Redesigning a nanobody against an antibiotic biosynthesis monooxygenase

The target is an antibiotic biosynthesis monooxygenase from an Alphaproteobacteria bacterium, and the binder is a nanobody.

Target sequence: MGGEPMLIVTGEIEIDPAAAEALRAAALPMMEATAREPGCRFYRFYQDVGRPGVFRVYEEWESQADLDAHMTTPHMAEWRRALGEIGVRRRQVRILSGATVREL

Starting binder sequence: QVQLQESGGGLVQAGGSLRLSCKASGIVFSITIMTWYRQAPGKERELVALILRSGITYTVDSVKGRFTISRDNVQNTVYLEMNNLKPEDTAVYYCNAYDRSKKRQYWGQGTQVTVSS

The predicted pose of the binder on its target:
Amino acid sequence: MGGEPMLIVTGEIEIDPAAAEALRAAALPMMEATAREPGCRFYRFYQDVGRPGVFRVYEEWESQADLDAHMTTPHMAEWRRALGEIGVRRRQVRILSGATVREL
Amino acid sequence: QVQLQESGGGLVQAGGSLRLSCKASGIVFSITIMTWYRQAPGKERELVALILRSGITYTVDSVKGRFTISRDNVQNTVYLEMNNLKPEDTAVYYCNAYDRSKKRQYWGQGTQVTVSS
Repeated sequence: MGGEPMLIVTGEIEIDPAAAEALRAAALPMMEATAREPGCRFYRFYQDVGRPGVFRVYEEWESQADLDAHMTTPHMAEWRRALGEIGVRRRQVRILSGATVREL
Repeated sequence: QVQLQESGGGLVQAGGSLRLSCKASGIVFSITIMTWYRQAPGKERELVALILRSGITYTVDSVKGRFTISRDNVQNTVYLEMNNLKPEDTAVYYCNAYDRSKKRQYWGQGTQVTVSS
């Protein structure tokens, strides 16, 4: 089964729950713009059902070069500014490589 | 302590315009997010638009193109320009401020907007 190496980027961002609406609002245009990037296979934020201030990002990228380009986009810069104003209590986001995909 | 006072609501015919204001007073330097919410009878309060101190804005799809949020840092006032109003925009509109340093929200008492058909 030949295929391109896929990168998975996933992790948690924790904020003050009082700012959750602002994070949801900022995340919508971030997801929309990122979905148009070359090599973006999937990009979504999810809110933890039991911890309203905790959000998980899940991303799939075709290559490291595509992910590197993503980090320099104007919408990524805007996202970083929004996070600074919201205030991040904790962040752990990791790149996972070497995964293969098969359907269940 | 931050206090918020909304003004500018009222009765307007469909297709009309209103400008809401929310003046913040007290210690406002750590307020980073100002948000307009609205609540119609029998519905949950919903976000309408927000503005960051940097000037970045977000507006929900249902009012996009008709409502514009803006901010005057000299007067510590946030505005909601509402154009082409529809009966479904009828609601109490609330101003909300988030203080990042205190990790606390502040709410105004609300201003009624009524759009007649």

Every structure here is a computed model, and every change in binding is a structure prediction model's score for the interface, not a laboratory measurement. Residue numbers simply count along each chain as shown.

Step 1. Leu52Lys + Arg100Ser. The binder's Leu52, in CDR2, packs against the target's Ala82 and Glu85. Its Arg100, in CDR3, uses its side chain to hydrogen-bond to the backbone of the target's Gly84, and also rests on Glu85, Ile86 and Gly87. Leu52Lys + Arg100Ser is predicted to leave the binder a far weaker binder, so the current lead stays as it is. Neither new side chain gets a reliable position in the model. One likely reason is that serine is much too short to reach where arginine did.

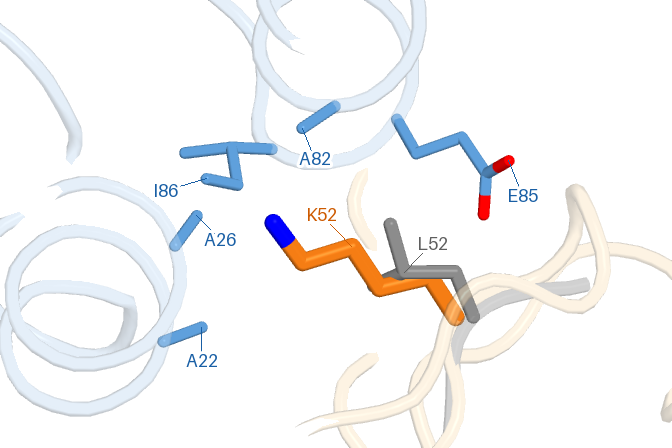
Leu52Lys laid onto the earlier design's pose, with the old side chain in gray, the new one in orange and target residues Ala22, Ala26, Ala82, Glu85 and Ile86 in blue. Dashes in these pictures mark polar contacts in a single prediction; some don't hold up in repeat predictions, and the text doesn't count them.

Step 2. Tyr98Ser + Arg104Lys. Tyr98, in the binder's CDR3, hydrogen-bonds to the target's Asp16 and packs on Asp16, Ala18 and Ala19. Arg104 only grazes Asp16. Assuming the binder acquires Tyr98Ser + Arg104Lys, the complex with the target is predicted to be less stable, and neither mutation is kept. The model is unsure where both new side chains go. Serine has no aromatic ring to lay against the two alanines, which probably matters.

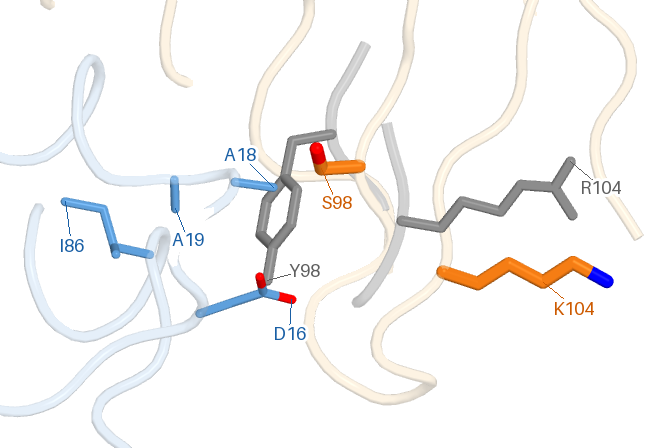
Tyr98Ser and Arg104Lys beside target residues Asp16, Ala18, Ala19 and Ile86.

Step 3. Ser54Asn + Arg100His. The binder's Ser54, in CDR2, hydrogen-bonds to the target's Glu85 twice over, through its backbone and through its side chain. Arg100 has the Gly84 bond and the packing described in step 1. The binder bearing Ser54Asn + Arg100His is predicted to stick to the target far worse than the current lead, which stands unchanged. No trustworthy contacts can be read for either replacement. Histidine is shorter than arginine, so lost reach is again a plausible cause.

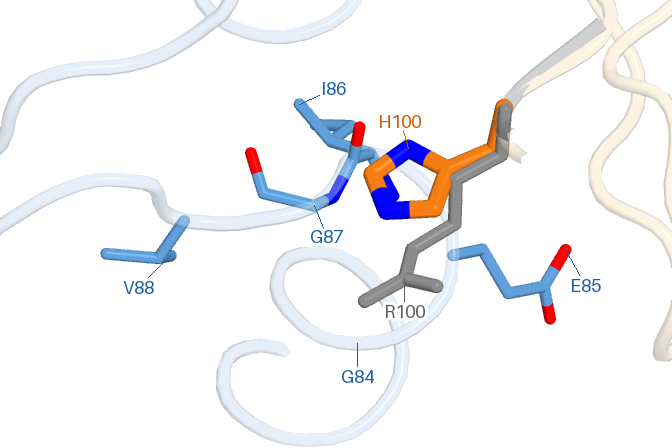
Arg100His laid onto the earlier design's pose, near target residues Gly84, Glu85, Ile86, Gly87 and Val88.

Step 4. Leu52Ala + Tyr98Thr. This pair alters Leu52, which packs on the target's Ala82 and Glu85, and Tyr98, which holds Asp16 and covers Ala18 and Ala19. Affinity after Leu52Ala + Tyr98Thr is predicted to stand far below that of the current lead, and both mutations are dropped. The new side chains have no dependable placement. Both are much smaller than the originals, so the binder probably gives up contact surface.

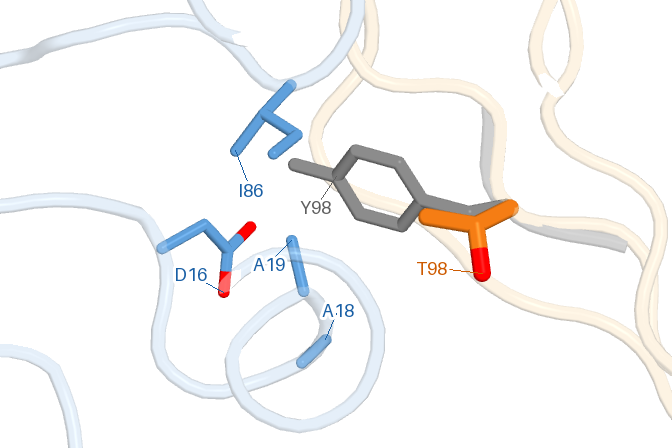
Tyr98Thr laid onto the earlier design's pose, near target residues Asp16, Ala18, Ala19 and Ile86.

Step 5. Leu52Val + Gln105Leu. Leu52 is paired this time with Gln105, a CDR3 residue that packs on the target's Ala18. Introduced into this binder, Leu52Val + Gln105Leu is predicted to be a large setback for binding, and the lead does not change. Neither new residue is placed with confidence. Valine is only slightly smaller than leucine, and the contacts do not explain so large a drop.

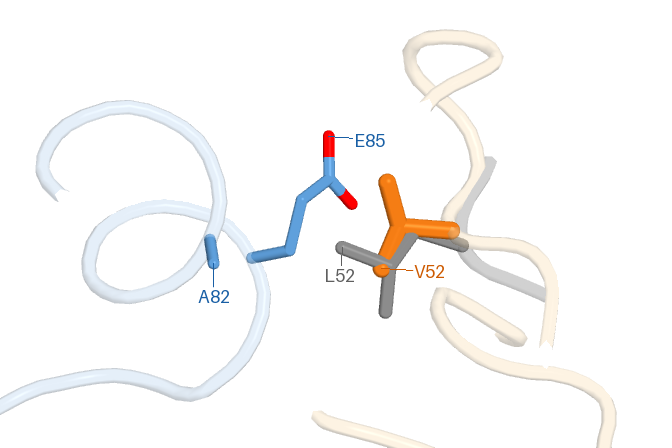
Leu52Val beside target residues Ala82 and Glu85.

Step 6. Ile33Lys + Tyr98His. Ile33, in the binder's CDR1, packs on the target's Ala22 and Ile86, while Tyr98 makes its usual contacts with Asp16, Ala18 and Ala19. Ile33Lys + Tyr98His is predicted to leave a far weaker binder, and the lead is untouched. The model commits to no position for either side chain. Lysine brings a positive charge to a spot lined by greasy target residues, a likely part of the problem.

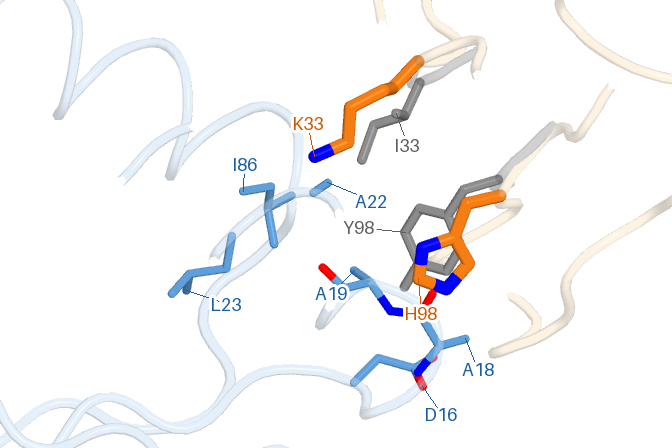
Ile33Lys and Tyr98His laid onto the earlier design's pose, near target residues Asp16, Ala18, Ala19, Ala22, Leu23 and Ile86.

Step 7. Leu50Val + Tyr98Arg. The binder's Leu50, in CDR2, packs on the target's Ala22 and Ala25; Tyr98 is the other residue changed. Assuming the binder acquires Leu50Val + Tyr98Arg, the complex is predicted to be far less stable, so neither is carried forward. Both new side chains are left without a clear position. Arginine's charge is opposite to that of Asp16, but it lacks tyrosine's ring, and the attraction alone may not be enough.

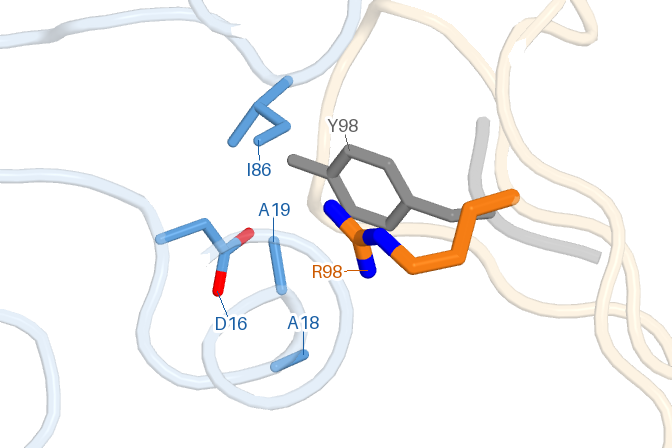
Tyr98Arg beside target residues Asp16, Ala18, Ala19 and Ile86.

Step 8. Leu52Phe + Arg100Lys. Leu52 touches the target's Ala82 and Glu85; Arg100 bonds to the backbone of Gly84 and packs on Glu85, Ile86 and Gly87. The binder bearing Leu52Phe + Arg100Lys is predicted to stick to the target far better than the previous lead. Both mutations carry forward. Phe52 keeps the old contacts and adds Ala26 and Ile86. Lys100 keeps the Gly84 bond and Glu85 but loses its packing on Ile86 and Gly87, and the binder's Leu47 lets go of Glu21. Phenylalanine's larger greasy surface probably helps, though the pair was not tested apart.

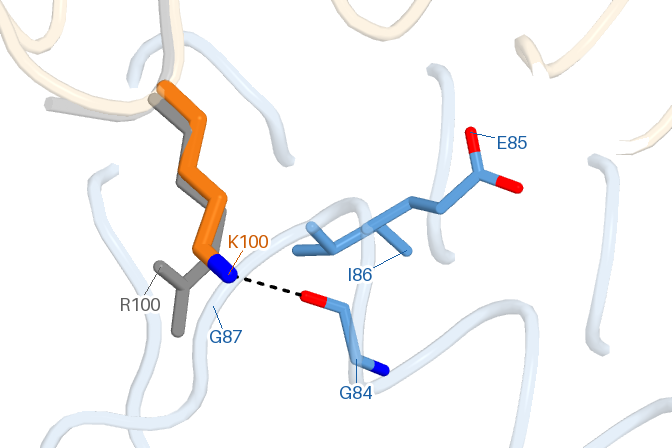
Arg100Lys beside target residues Gly84, Glu85, Ile86 and Gly87.

Step 9. Arg53Tyr + Tyr98Pro. The binder's Arg53, in CDR2, hydrogen-bonds to the target's Glu85 through its backbone, and Tyr98 still covers Asp16, Ala18 and Ala19. Affinity after Arg53Tyr + Tyr98Pro is predicted to stand far below that of the current lead, which is retained. Neither replacement can be positioned reliably. Proline's side chain has neither an aromatic ring nor a group to hydrogen-bond with Asp16, a likely contributor.

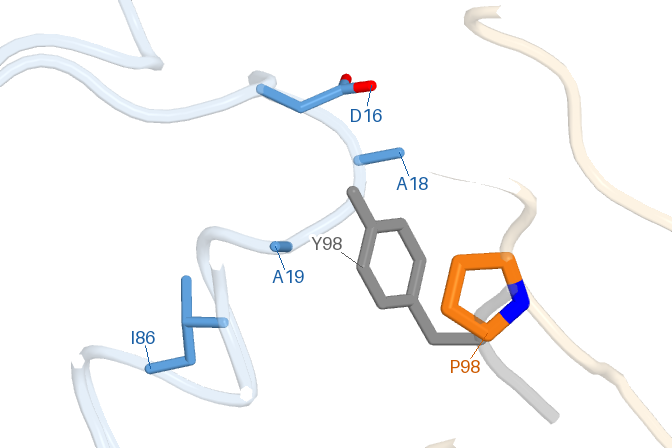
Tyr98Pro beside target residues Asp16, Ala18, Ala19 and Ile86.

Step 10. Phe52Trp + Arg53Tyr. Phe52 now packs on the target's Ala26, Ala82, Glu85 and Ile86, next to Arg53 and its backbone bond to Glu85. Introduced into this binder, Phe52Trp + Arg53Tyr is predicted to be a large setback for binding, and Phe52 and Arg53 remain. The modelled positions of both new rings are too uncertain to interpret. Tryptophan may simply be too bulky here, but Arg53Tyr could share the blame.

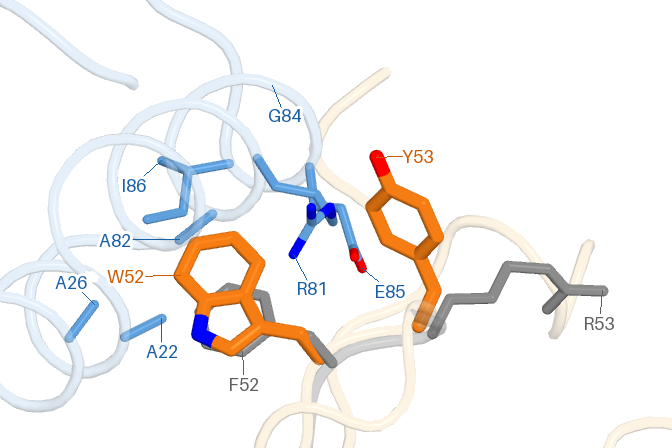
Phe52Trp and Arg53Tyr laid onto the earlier design's pose, near target residues Ala22, Ala26, Arg81, Ala82, Gly84, Glu85 and Ile86.

Step 11. Thr32Leu + Lys103Glu. The side chain of the binder's Thr32, in CDR1, hydrogen-bonds to the backbone of the target's Glu85 and packs on that residue. Lys103, in CDR3, packs on Asp16 but sits close to Arg89, which is also positive. Thr32Leu + Lys103Glu is predicted to leave the binder about as good as before, so neither mutation is adopted. Leu32 has no lasting contact. Glu103 forms a salt bridge with Arg89, although it also lies near the negative Asp16. Ile33 gains Glu85, Phe52 gains Ala22 and Lys100 gains Ile86, while Leu50 loses Ala25. The salt bridge may be offsetting the lost threonine bond.

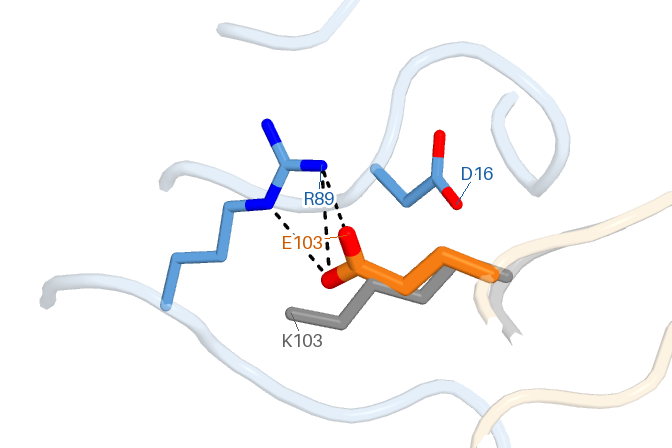
Lys103Glu beside target residues Asp16 and Arg89.

Step 12. Tyr98Leu + Arg104His. Tyr98 has its bond to the target's Asp16 and its packing on Asp16, Ala18 and Ala19; Arg104 just brushes Asp16. Assuming the binder acquires Tyr98Leu + Arg104His, the complex is predicted to be less stable, and the lead holds. Leu98 makes only glancing contact with Ala19, Glu85 and Ile86, and His104 makes none that lasts. Elsewhere, Leu47 gains Glu21 and Phe52 swaps Ala26 for Ala22, while Ile56 loses Glu78 and Tyr58 loses Leu28. Leucine is greasy but cannot hydrogen-bond to Asp16, which fits the drop.

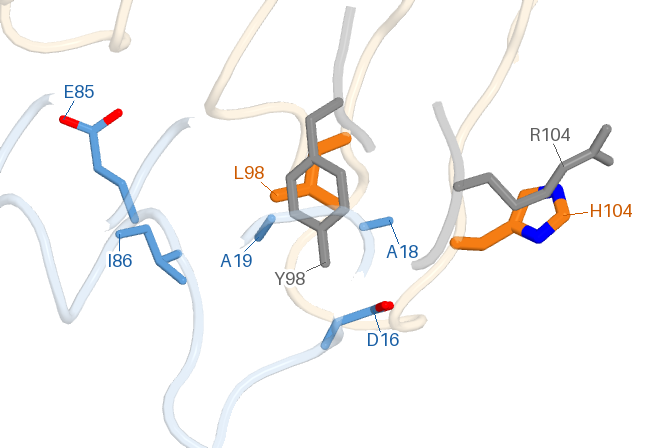
Tyr98Leu and Arg104His beside target residues Asp16, Ala18, Ala19, Glu85 and Ile86.

Step 13. Ile56Asn + Tyr58Leu. Both residues are in the binder's CDR2: Ile56 packs on the target's Glu78, and Tyr58 on Ala25 and Leu28. The binder bearing Ile56Asn + Tyr58Leu is predicted to stick to the target far worse than the current lead, so both are discarded. Asn56 hardly meets Arg81 and Glu85, while Leu58 packs on Ala26, Pro29 and Glu78. Tyr37 gains a bond to the backbone of Glu21, and Leu47 gains Ala25 and Leu28. Thr32, however, loses its bond and packing at Glu85, and Phe52 loses Ala26. The new contacts apparently do not make up for those losses.

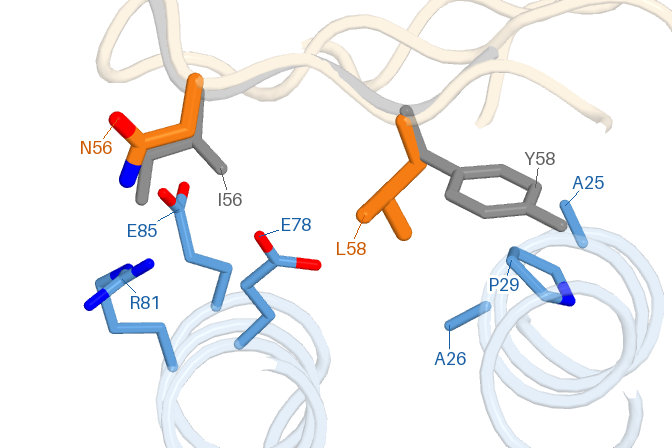
Tyr58Leu and Ile56Asn, with the old binder laid onto the new pose, near target residues Ala25, Ala26, Pro29, Glu78, Arg81 and Glu85.

Step 14. Leu50Phe + Tyr58Arg. Leu50 packs on the target's Ala22 and Ala25, and Tyr58 on Ala25 and Leu28. Affinity after Leu50Phe + Tyr58Arg is predicted to stand far below that of the current lead, which goes on unaltered. The model gives no firm position for either side chain. Arginine puts a charge where tyrosine's ring met greasy residues, a probable source of trouble.

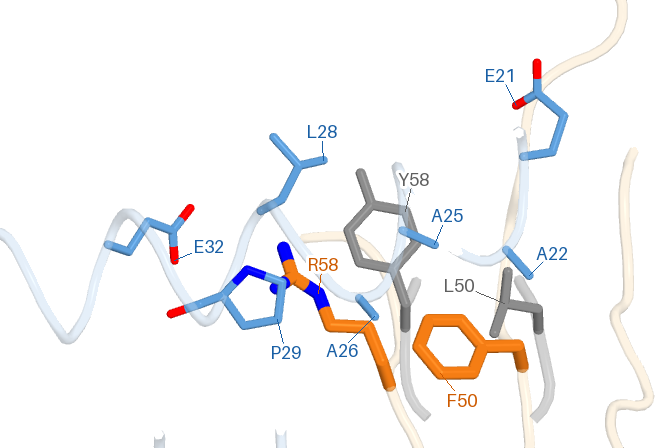
Tyr58Arg and Leu50Phe beside target residues Glu21, Ala22, Ala25, Ala26, Leu28, Pro29 and Glu32.

Step 15. Thr32Ser + Ser54Glu. Thr32 and Ser54 both hold the target's Glu85, the first by a side-chain bond to its backbone, the second by backbone and side-chain bonds. Introduced into this binder, Thr32Ser + Ser54Glu is predicted to be a large setback for binding, and neither is kept. Ser32 finds no stable contact. Glu54 keeps only the backbone bond. Tyr58 gains Pro29, but Leu50 loses Ala25, Ile56 loses Glu78 and Lys103 loses Asp16. Repulsion between the negative Glu54 and Glu85 is a likely cause.

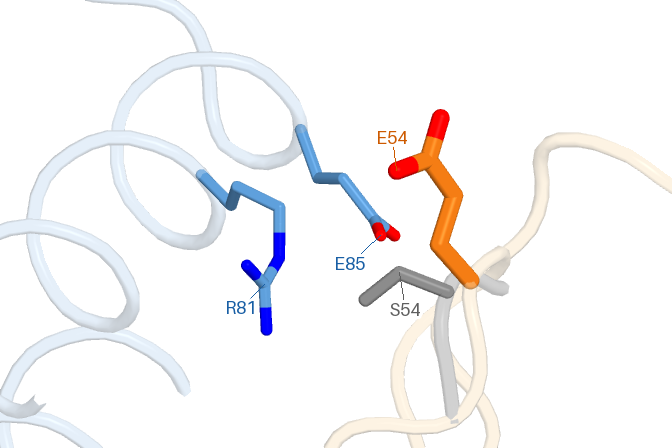
Ser54Glu beside target residues Arg81 and Glu85.

Step 16. Phe52Tyr + Ser54Phe. Phe52 packs on the target's Ala26, Ala82, Glu85 and Ile86, and Ser54 makes its two bonds to Glu85. Phe52Tyr + Ser54Phe is predicted to leave a far weaker binder, and the lead is kept. Neither new ring has a well-defined place. A phenylalanine side chain cannot supply the hydrogen bond that serine gives Glu85, which may account for part of the loss.

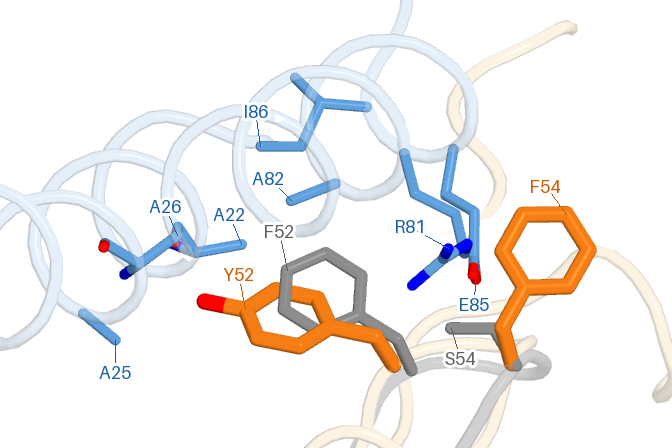
Phe52Tyr and Ser54Phe laid onto the earlier design's pose, near target residues Ala22, Ala25, Ala26, Arg81, Ala82, Glu85 and Ile86.

Step 17. Lys102Arg + Lys103Glu. Lys102, in the binder's CDR3, has no steady contact with the target. Its neighbor Lys103 packs on Asp16 with its positive charge close to that of Arg89. Assuming the binder acquires Lys102Arg + Lys103Glu, the complex is predicted to be more stable, and both mutations join the lead. Arg102 still touches nothing consistently. Glu103 keeps its packing on Asp16, despite the like charge, and forms a salt bridge with Arg89. Swapping repulsion for attraction at Arg89 is the likely benefit, though Arg102's share is unknown.

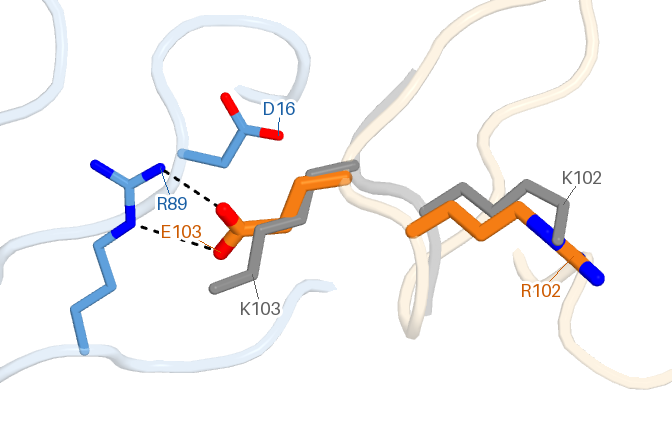
Lys103Glu and Lys102Arg beside target residues Asp16 and Arg89.

Step 18. Val28Ile + Arg53Ile. Val28, in the binder's CDR1, has no steady target contact, and Arg53 bonds to Glu85 through its backbone. The binder bearing Val28Ile + Arg53Ile is predicted to stick to the target worse than the current lead, so neither is added. Ile28 remains out of contact. Ile53 keeps the backbone bond and also packs on Glu85, as Ile33 now does. But Thr32 loses its bond and packing at Glu85, and Tyr37 loses its hydrogen bond to Glu21. Those lost bonds probably outweigh the added packing.

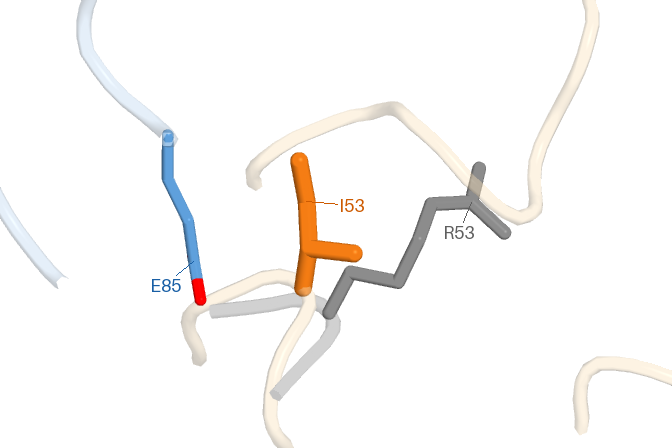
Arg53Ile beside target residue Glu85.

The best design overall is the lead from step 17, which carries Leu52Phe, Arg100Lys, Lys102Arg and Lys103Glu. It is predicted to bind far better than the starting nanobody.

Final binder sequence: QVQLQESGGGLVQAGGSLRLSCKASGIVFSITIMTWYRQAPGKERELVALIFRSGITYTVDSVKGRFTISRDNVQNTVYLEMNNLKPEDTAVYYCNAYDKSRERQYWGQGTQVTVSS

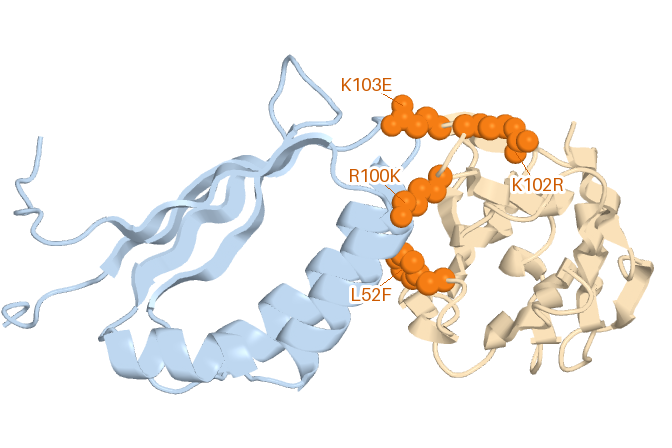
The whole final complex, with the target in pale blue, the binder in pale orange and the side chains that differ from the start as orange spheres.

What this target wants from a binder

The predictions favor a greasy CDR2 surface against the target's alanine-rich helix. Position 52 does best with phenylalanine; smaller, charged or other aromatic residues all came in losing pairs. Leucine at 50, isoleucine at 56 and tyrosine at 58 are best left alone, as is isoleucine at 33 in CDR1.

Around Glu85, the model favors small, polar side chains that can hydrogen-bond: serine at 54 and, less certainly, threonine at 32. A negative charge at 54 looks especially unwise. Arginine at 53 also seems worth keeping, although its recorded bond comes from the backbone.

In CDR3, tyrosine at 98 pairs a ring for Ala18 and Ala19 with a hydrogen bond to Asp16, and none of its replacements came in a winning pair. Position 100 favors a long, positively charged side chain that reaches the backbone of Gly84; serine and histidine fared badly. Position 103 favors glutamate, facing Arg89. Gln105 is best kept.

Since every step changed two residues at once, these are leanings rather than isolated effects, and only experiments can show whether any of these designs binds.